Engineer: A glutamate on a target loop sits where both antibody chains meet, with contacts to its backbone and side chain. The target is a bacterial ubiquitin Mut7-C domain-containing protein.

Target sequence: MPIITFNAFSFLQKKLKQKNIAYSNVTMDLAEGTCVSDLILGLGLTPGDVEVVFINGRVSSTNTIIADQDRIALVPHGTPGPYRVLLGFKNKQPDTLPRSE

Starting antibody Fv: VH: EVQLLESGGGLVQPGGSLRLSCAASGFTSSSPEQSWVRQAPGKGLEWVSSIYTAFNRDYYADSVKGRFTISRDNSKNTLYLQMNSLRAEDTAVYYCAREITRRRRGRRSEIVWGQGTTVTVSS VL: QAVLTQPASLSASPGASASLTCTLRSGLSVGNYIIYWYQQKPGSPPQYLLRYLSDSNKQQGSGVPSRFSGSKDASANAGILLISGLQSEDEADYYCMIRQNNRNVFGGGTKLTVL

Predicted structure:
């Protein structure tokens, strides 16, 4: 059972707030085998809502199976460049080295 | 060990309603996914519905969507399936299944199944 | 096209090995899915055997003998359940399952006969 840290940015915060779902530095207990796409859908979002996904500070695909202790960020279209989002995650420094499954 | 016990099955006429229960016993730290799975006589397993703790959202097979409602009562450690507008094709043994972990850090989870409860829809 | 396809039946001799396949439909890649395996004996509920994503991400169910193992055949787009050292008590129905879009999808099941 993965235990993760979740963040959503920009317009995603508004969408999640309207659903009464927390969106900043949220700890979540996920079912084993949950991929990023499953998380997006489970939050009531659509694939079109999310432009970029970061796992542990690195751009990742929506097919990636989420691992225990992953830090996941969802970024919508129109967010200031991915570079600034990456710097925001590096300031929190959970683990910057890549994690393979 | 965790044990699951279903109840509430029986004989009902088409259009009728039943409420299934699945009571859990034993020690568990969390159950991130809980589901109902049915098996018609002589047939394979068919997923019916799931509820996810993280999403507080319910998922249904197309064949039951709009007629069945999954729910849970955490204080009783019990999963429910409300079945309305029952049809002959809903006749099956209904199992509950639950992802169970004893370690909060998500290291080892497994799937536990109940014994099943029989639902027969016949005029 | 079914999401998961399993052969309806398979026979093997005691002491031999059985290789049960679970093939994903075209458009899905087996590498992206955890393959869950369940055993069901006549008159009994299903029991969890194991799950397999990769050699570094797999899990054996509690009390499941080590002669049961999971793998994948990428060229066939299939999950594999291997049962070595077949015993008479392994005669059962075997189901595979994947989670897709937060929905569980079962294969049709394989009846394994040990002759």
């Amino acid at each position: 059972m993965p235990i993760i840290t979740f963040n959503a940015f920009s317009f995603l915060q508004k969408k999640l707030k309207q659903k009464n779902i927390a969106y900043s530095n949220v700890t979540m207990d996920l079912a084993e085998g949950t991929c990023v796409s499953d998380l997006i859908l489970g939050l009531g979002l659509t694939p079109g809502d999310v432009e970029v996904v970061f796992i542990n500070g690195r751009v990742s695909s929506t097919n990636t199976i989420i691992a225990d202790q992953d830090r996941i960020a969802l970024v919508p279209h129109g967010t200031p460049g991915p570079y600034r989002v990456l710097l925001g995650f590096k300031n929190k420094q959970p683990d910057t080295l890549p994690r393979s499954e | 060990e965790v044990q699951l016990l279903e109840s509430g099955g029986g004989l009902v006429q088409p259009g009728g309603s039943l409420r299934l229960s699945c009571a859990a016993s034993g020690f568990t730290s969390s159950s991130p996914e809980q589901s109902w799975v049915r098996q018609a006589p002589g047939k394979g397993l068919e997923w019916v519905s799931s509820i996810y703790t993280a999403f507080n959202r319910d998922y249904y097979a197309d064949s039951v969507k709009g007629r069945f409602t999954i729910s849970r009562d955490n204080s009783k450690n019990t999963l429910y399936l409300q079945m309305n507008s029952l049809r002959a094709e809903d006749t099956a043994v209904y199992y509950c299944a639950r992802e169970i972990t004893r370690r909060r850090r998500g290291r080892r989870s497994e799937i536990v199944w109940g014994q099943g409860t029989t639902v027969t829809v016949s005029s | 096209q079914a999401v998961l396809t399993q052969p309806a039946s398979l026979s093997a001799s005691p002491g031999a090995s059985a290789s049960l396949t679970c093939t994903l439909r075209s458009g899905l890649s087996v590498g992206n899915y955890i393959i869950y395996w369940y055993q069901q004996k006549p008159g009994s509920p299903p029991q969890y055997l194991l799950r397999y994503l990769s050699d570094s991400n797999k899990q054996q169910g509690s009390g499941v003998p080590s002669r049961f193992s999971g793998s994948k055949d990428a060229s066939a787009n299939a999950g594999i359940l291997l049962i070595s050292g077949l015993q008479s008590e392994d005669e059962a129905d075997y189901y595979c399952m994947i989670r897709q879009n937060n929905r569980n999808v079962f294969g049709g099941g394989t009846k394994l006969t040990v002759l």

Analyst: That glutamate is E32. Every structure and binding effect we discuss is predicted by computation rather than measured. HC and LC mark heavy- and light-chain residues, numbered sequentially along each chain; unprefixed residues are the target's. Each mutant is built from and compared with the baseline, the best design so far.

Engineer: What does HC A54→S/HC I100→V/LC I34→V do? The alanine grazes M28, D29 and L30, HC I100 has no lasting contact, and LC I34 rests on G33.

Analyst: The modelled interface improves, making this the baseline. HC S54 hydrogen-bonds to the D29 backbone, LC V34 touches both G33 and I65, and HC V100 stays out of contact. HC R57 moves its hydrogen bond from the backbone of L41 to that of G42. The added contacts may help, though no mutation is isolated.

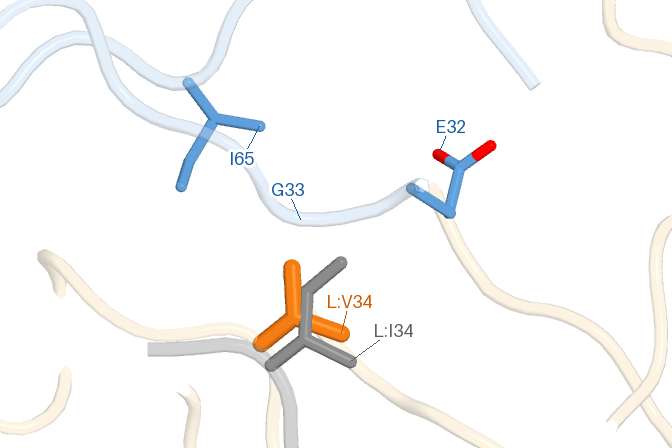
LC I34→V near E32, G33 and I65, with the old side chain gray, the new one orange and target residues blue. Dashes in these pictures mark polar contacts in a single prediction; the text counts only contacts that most of the models share.

Engineer: And HC S109→R/LC N32→L/LC N102→D? The serine brushes M1 and E32, LC N32 meets N63, and LC N102 lies against D38, hydrogen-bonding to its backbone.

Analyst: The modelled interface deteriorates sharply, with no reliable placement of the antibody. One possible cause is repulsion between the new aspartate and D38.

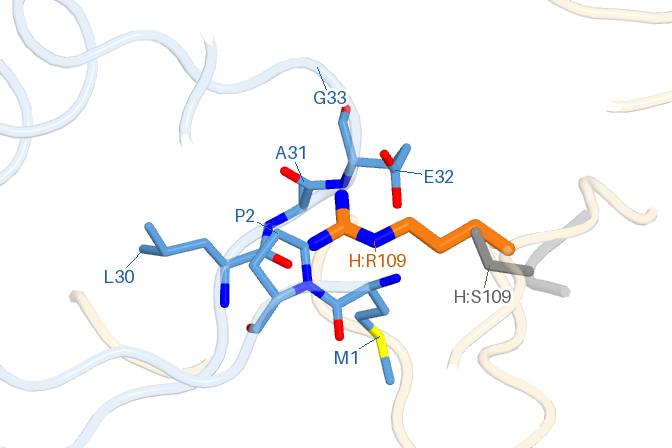
HC S109→R, overlaid on the baseline pose, near M1, L30 and E32.

Engineer: What about HC F55→T/LC N101→Y/LC N102→S? The phenylalanine, in CDR-H2, covers M28, L30, L39 and G42. Both asparagines, in CDR-L3, bond to D38, and LC N101 also touches L41.

Analyst: There is a large deterioration, and the model finds no dependable pose. Threonine is probably too small and polar for that hydrophobic patch, although the light-chain mutations may contribute.

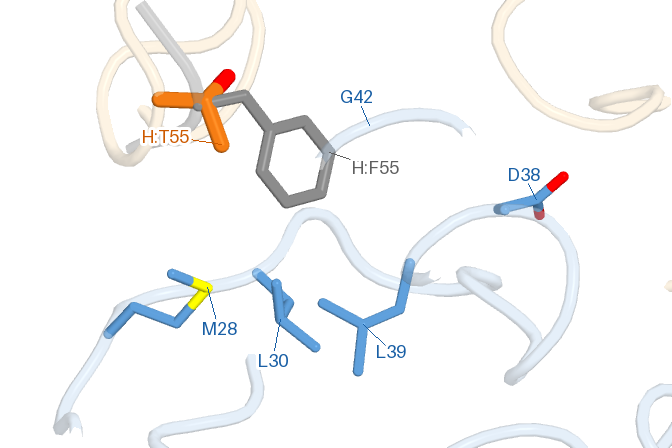
HC F55→T, overlaid on the baseline pose, beside M28, L30, L39 and G42.

Engineer: In HC P32→V/LC N32→S, the proline starts against M1, D29, L30 and A31, and the asparagine against N63. What follows?

Analyst: The modelled interface deteriorates badly. Valine keeps the proline's partners, while serine only skims N63 and I65. The contacts hardly explain such a loss; perhaps proline's rigidity shapes CDR-H1.

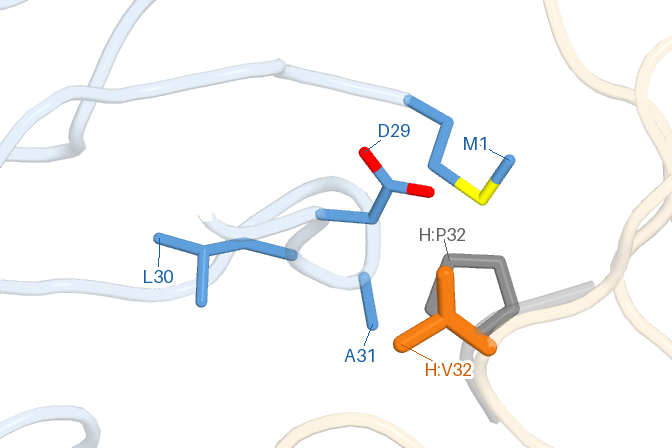
HC P32→V with M1, D29, L30 and A31.

Engineer: How does LC N101→I/LC N102→G fare? It replaces both asparagines that bond to D38.

Analyst: Here the modelled interface deteriorates. The pose shifts, isoleucine meets L39 and G42, and glycine holds no contact. HC F55 trades G42 for L43. The new contacts apparently cannot repay the lost bonds to D38.

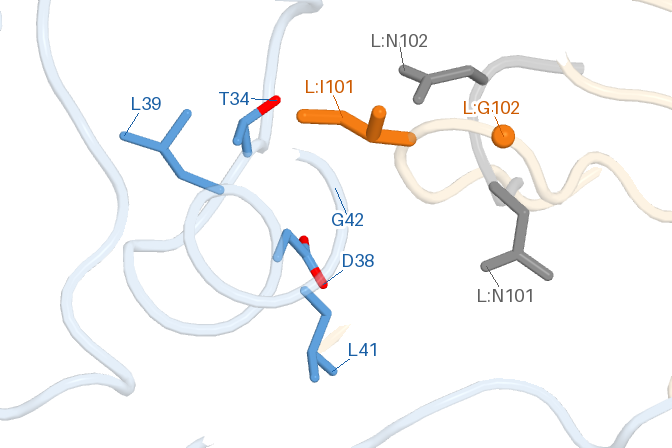
LC N101→I/LC N102→G near D38, L39, L41 and G42.

Engineer: Consider HC E99→K/LC Y36→R/LC N102→R. The first two bond to the E32 backbone, with HC E99 also touching M1 and A31 and lying near E32's like charge. LC N102 holds D38.

Analyst: The deterioration is severe, leaving no credible modelled pose. Positive charges might seem suited to these acidic partners, but three long cationic side chains may crowd the site and disrupt its backbone bonds.

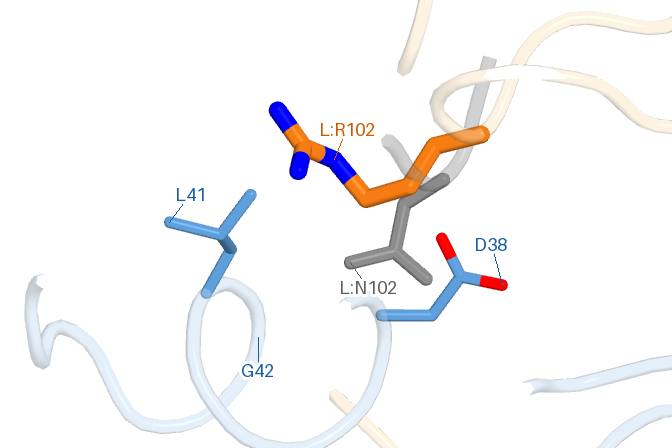
LC N102→R beside D38, L41 and G42.

Engineer: What happens with HC Y52→I/LC N32→D? The tyrosine leans on A31, the asparagine on N63.

Analyst: This pair improves the modelled interface and joins the baseline. HC I52 has no steady contact, and LC D32 only brushes N63 and I65. Elsewhere, HC F55 reaches D38, HC R107 reaches I3, and HC S109 bonds to the M1 backbone. The benefit may be indirect, through the loops settling differently.

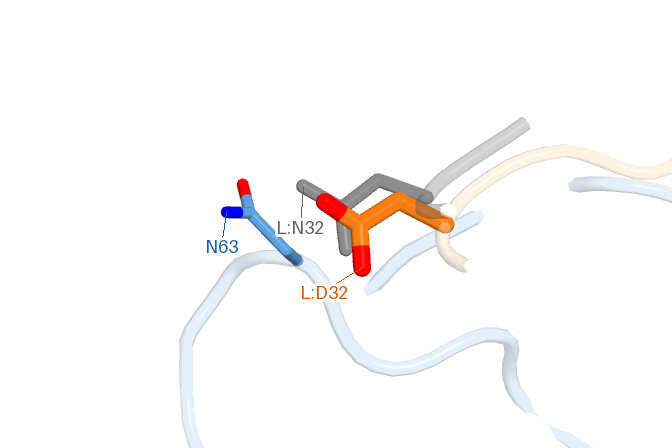
LC N32→D next to N63.

Engineer: And HC E33→G/HC T101→I/LC V34→N? The glutamate grazes A31, the threonine touches M1, and the valine sits against G33 and I65.

Analyst: The modelled interface deteriorates greatly, and the pose becomes uncertain. Asparagine may suit the valine's nonpolar surroundings poorly, and glycine may loosen CDR-H1.

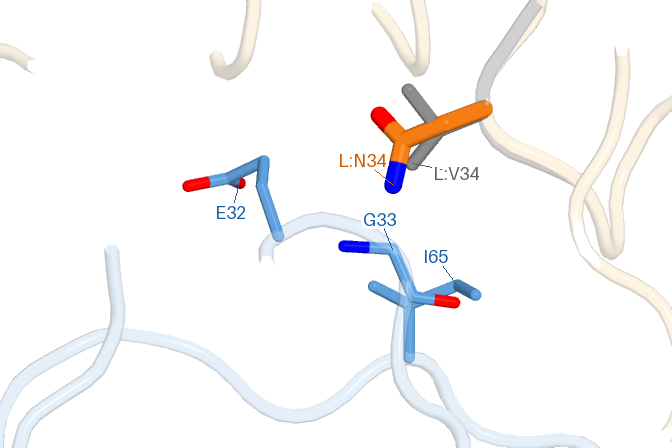
LC V34→N, overlaid on the baseline pose, near E32, G33 and I65.

Engineer: What about HC S54→D/LC R51→S? The serine bonds to the D29 backbone, and the framework arginine forms a salt bridge with E32.

Analyst: They bring a steep deterioration in the modelled interface. HC D54 keeps the backbone bond but puts negative charge beside D29. LC S51 and LC Q59 hydrogen-bond to E32, yet the salt bridge is gone. Both electrostatic changes plausibly hurt.

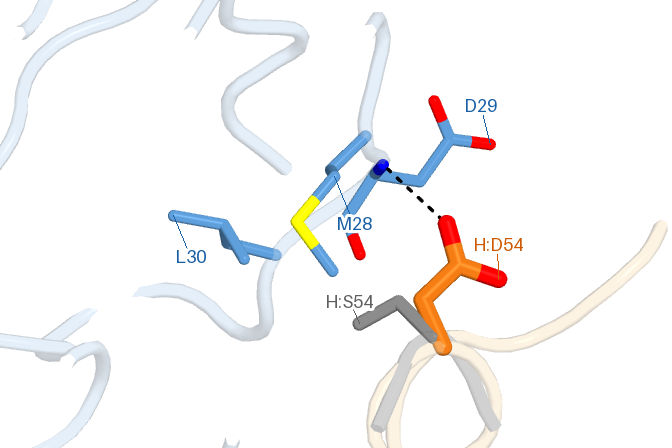
HC S54→D with M28, D29 and L30.

Engineer: Take HC R107→K/LC R51→Y/LC R99→M. HC R107 bonds backbone to backbone with M1, touches I3 and pairs with D68. LC R51 pairs with E32, and LC R99 bonds to its backbone.

Analyst: The modelled interface deteriorates heavily, with no trustworthy pose. Removing two arginines around E32 probably leaves its charge and backbone poorly satisfied.

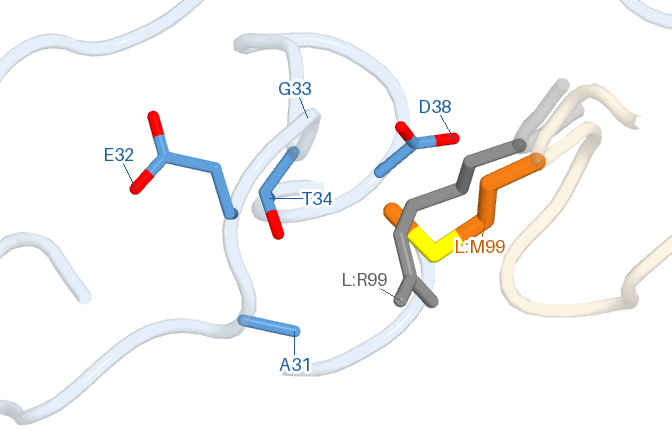
LC R99→M near E32, G33, T34 and D38.

Engineer: How about HC P32→Q/HC R107→W/LC R51→K? The proline contacts M1, L30 and A31, and the arginines pair with D68 and E32, respectively.

Analyst: A large deterioration of the modelled interface follows. The pose shifts, and tryptophan lands on I65, giving up M1, I3 and D68. Glutamine bonds to the D29 backbone and lysine keeps the E32 salt bridge, so that charge pair alone seems insufficient to preserve the fit.

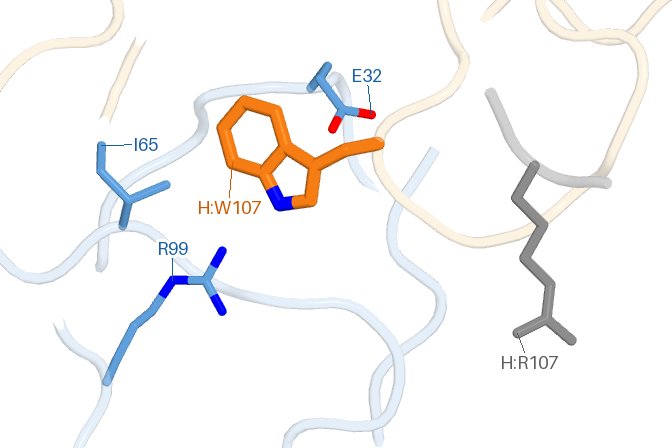
HC R107→W, with the old binder overlaid on the new pose, near target residues E32, I65 and R99.

Engineer: And HC D58→E/LC S29→N/LC Y36→F? Only the tyrosine has steady contact, lying against E32 and bonding to its backbone.

Analyst: The modelled interface improves, and all three carry forward. Phenylalanine still rests on E32 without the hydrogen bond, the other two remain out of contact, and LC R99 gains G33 and T34. The hydroxyl looks dispensable; its removal may let LC R99 settle closer, but the credit cannot be assigned.

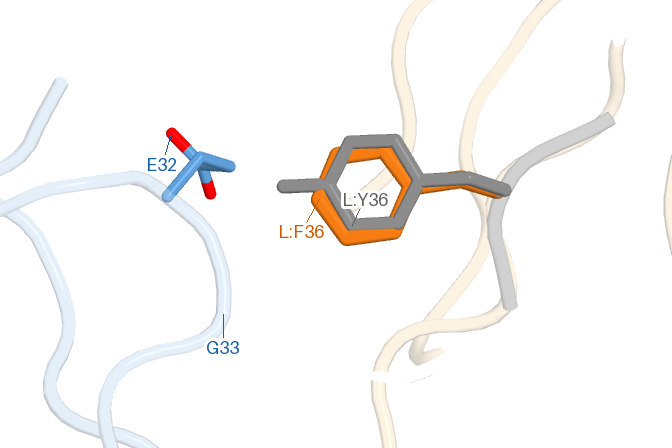
LC Y36→F beside E32 and G33.

Engineer: What comes of HC E33→M/HC F55→N/HC T101→V? These touch A31 lightly, the hydrophobic patch around L30, and M1, respectively.

Analyst: This mutant's modelled interface deteriorates sharply. Methionine meets A31 and valine keeps M1, but asparagine exchanges the patch for a bond to the G42 backbone. HC S54 also loses its bond to D29. Lost hydrophobic burial is a likely cause.

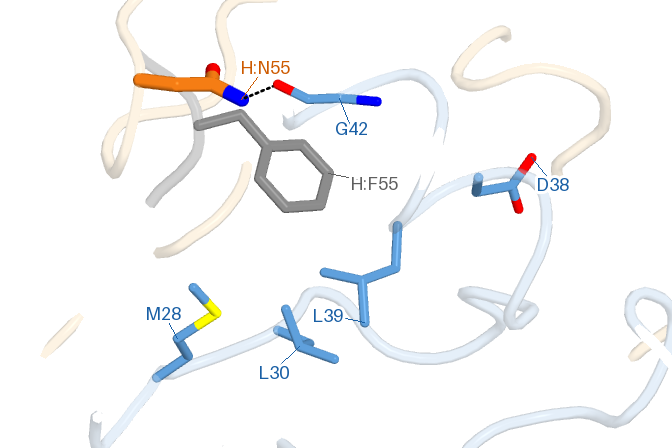
HC F55→N with M28, L30, L39 and G42.

Engineer: And HC F55→Q/LC L53→G/LC R99→Q? The phenylalanine covers that patch, the leucine touches I65, and the arginine spans E32, G33 and T34.

Analyst: The deterioration is large, and no convincing pose is modelled. Three contact regions change together, so the loss may be shared.

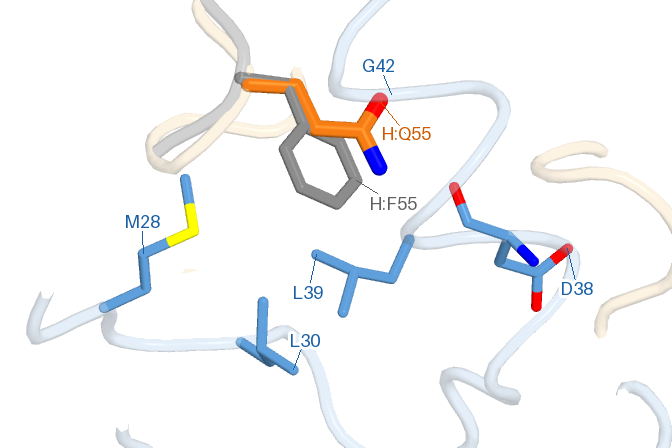
HC F55→Q, overlaid on the baseline pose, near M28, L30, L39 and G42.

Engineer: What of HC S109→P/LC V34→Y/LC N102→L? The serine bonds to M1, the valine contacts G33 and I65, and the asparagine bonds to D38.

Analyst: The modelled interface deteriorates severely, without a reliable pose. Proline and leucine cannot form side-chain hydrogen bonds, and tyrosine may be too bulky beside G33.

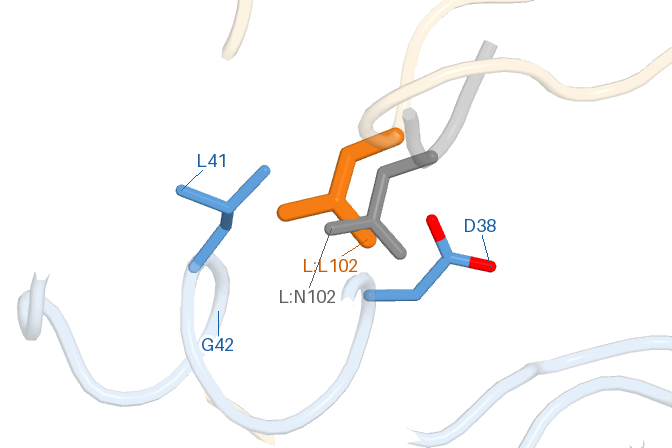
LC N102→L beside D38, L41 and G42.

Engineer: How does HC S109→L/LC Y33→D compare? The serine bonds to the M1 backbone, and the tyrosine skims I65.

Analyst: With these, the modelled interface deteriorates. Leucine lies against M1 and E32 without the bond, aspartate makes no lasting contact, and HC S30 loses M1. Either the missing bond or the missing ring could be responsible.

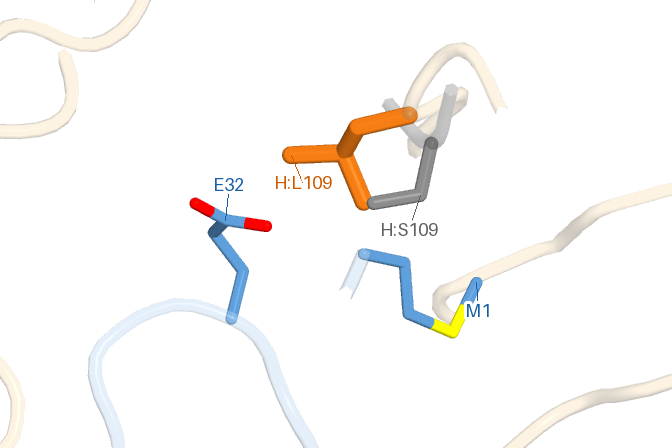
HC S109→L with M1 and E32.

Engineer: And HC R107→W/HC S109→R? Both original residues, in CDR-H3, bond to the M1 backbone, and the arginine also pairs with D68.

Analyst: The modelled interface holds about level, so the baseline stays. Both new residues touch M1, and HC R109 also contacts E32, forms a salt bridge with D29 and bonds to the L30 backbone. These gains may offset the lost bonds.

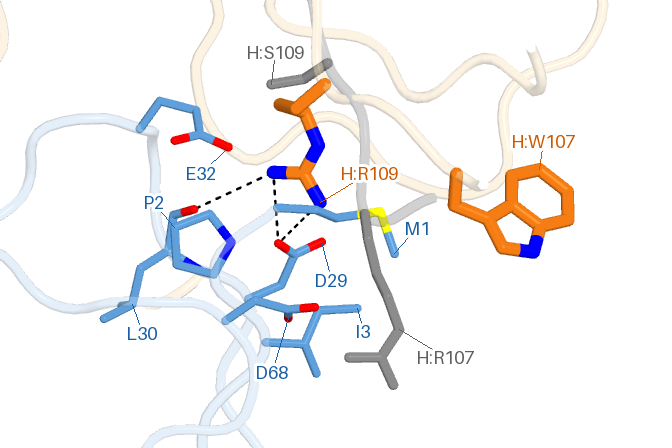
HC R107→W/HC S109→R near M1, D29, L30, E32 and D68.

Engineer: What about HC T53→V/LC L53→A? The threonine has no steady contact, and the leucine rests on I65.

Analyst: The modelled interface is essentially unchanged, and neither is kept. Valine stays out of contact and alanine just reaches I65, suggesting that leucine's bulk is not essential. HC E99 gains a bond to the M1 backbone as HC R107 loses one.

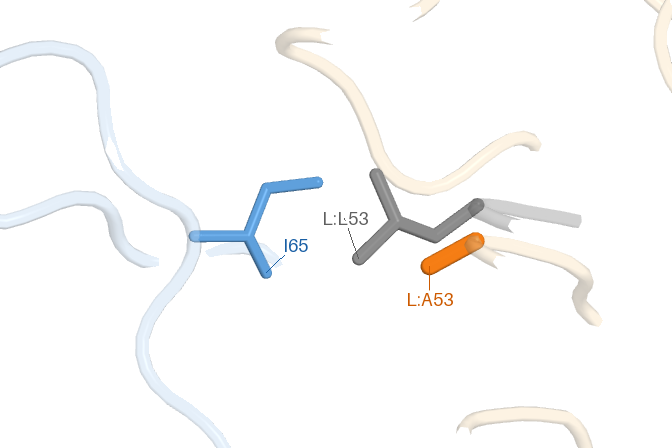
LC L53→A next to I65.

Engineer: Which design is best overall?

Analyst: The one carrying HC Y52→I/HC A54→S/HC D58→E/HC I100→V and LC S29→N/LC N32→D/LC I34→V/LC Y36→F. Its modelled interface improves greatly on the start and is predicted with confidence.

Final sequence: VH: EVQLLESGGGLVQPGGSLRLSCAASGFTSSSPEQSWVRQAPGKGLEWVSSIITSFNREYYADSVKGRFTISRDNSKNTLYLQMNSLRAEDTAVYYCAREVTRRRRGRRSEIVWGQGTTVTVSS VL: QAVLTQPASLSASPGASASLTCTLRSGLNVGDYVIFWYQQKPGSPPQYLLRYLSDSNKQQGSGVPSRFSGSKDASANAGILLISGLQSEDEADYYCMIRQNNRNVFGGGTKLTVL

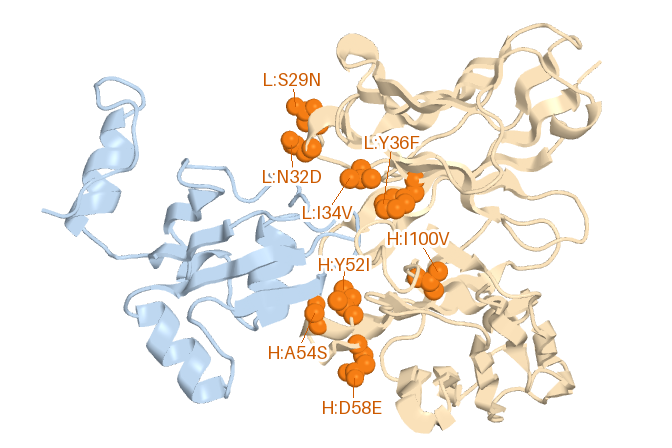
The whole final complex, with the target pale blue, the binder pale orange and side chains that differ from the start as orange spheres.

Engineer: So what does this target want from a binder?

Analyst: The predictions favor hydrogen bonds to its exposed backbone: small, neutral HC S54 at D29, LC N101 and LC N102 at D38, and HC E99 and LC R99 at E32. Around E32 they also favor a salt bridge from LC R51 and an aromatic ring at LC 36, which needs no hydroxyl. Nonpolar contact comes from aromatic HC F55 over M28, L30 and L39, rigid HC P32 by M1 and A31, and compact LC V34 against G33 and I65.

There is some latitude at LC 53, and at HC 107 and HC 109 when changed together. Because the mutations come in groups, each preference is an inference. The predictions argue against polar replacements for HC F55, acids beside D29 or D38, replacing LC N102 or HC P32, and removing the arginines around E32.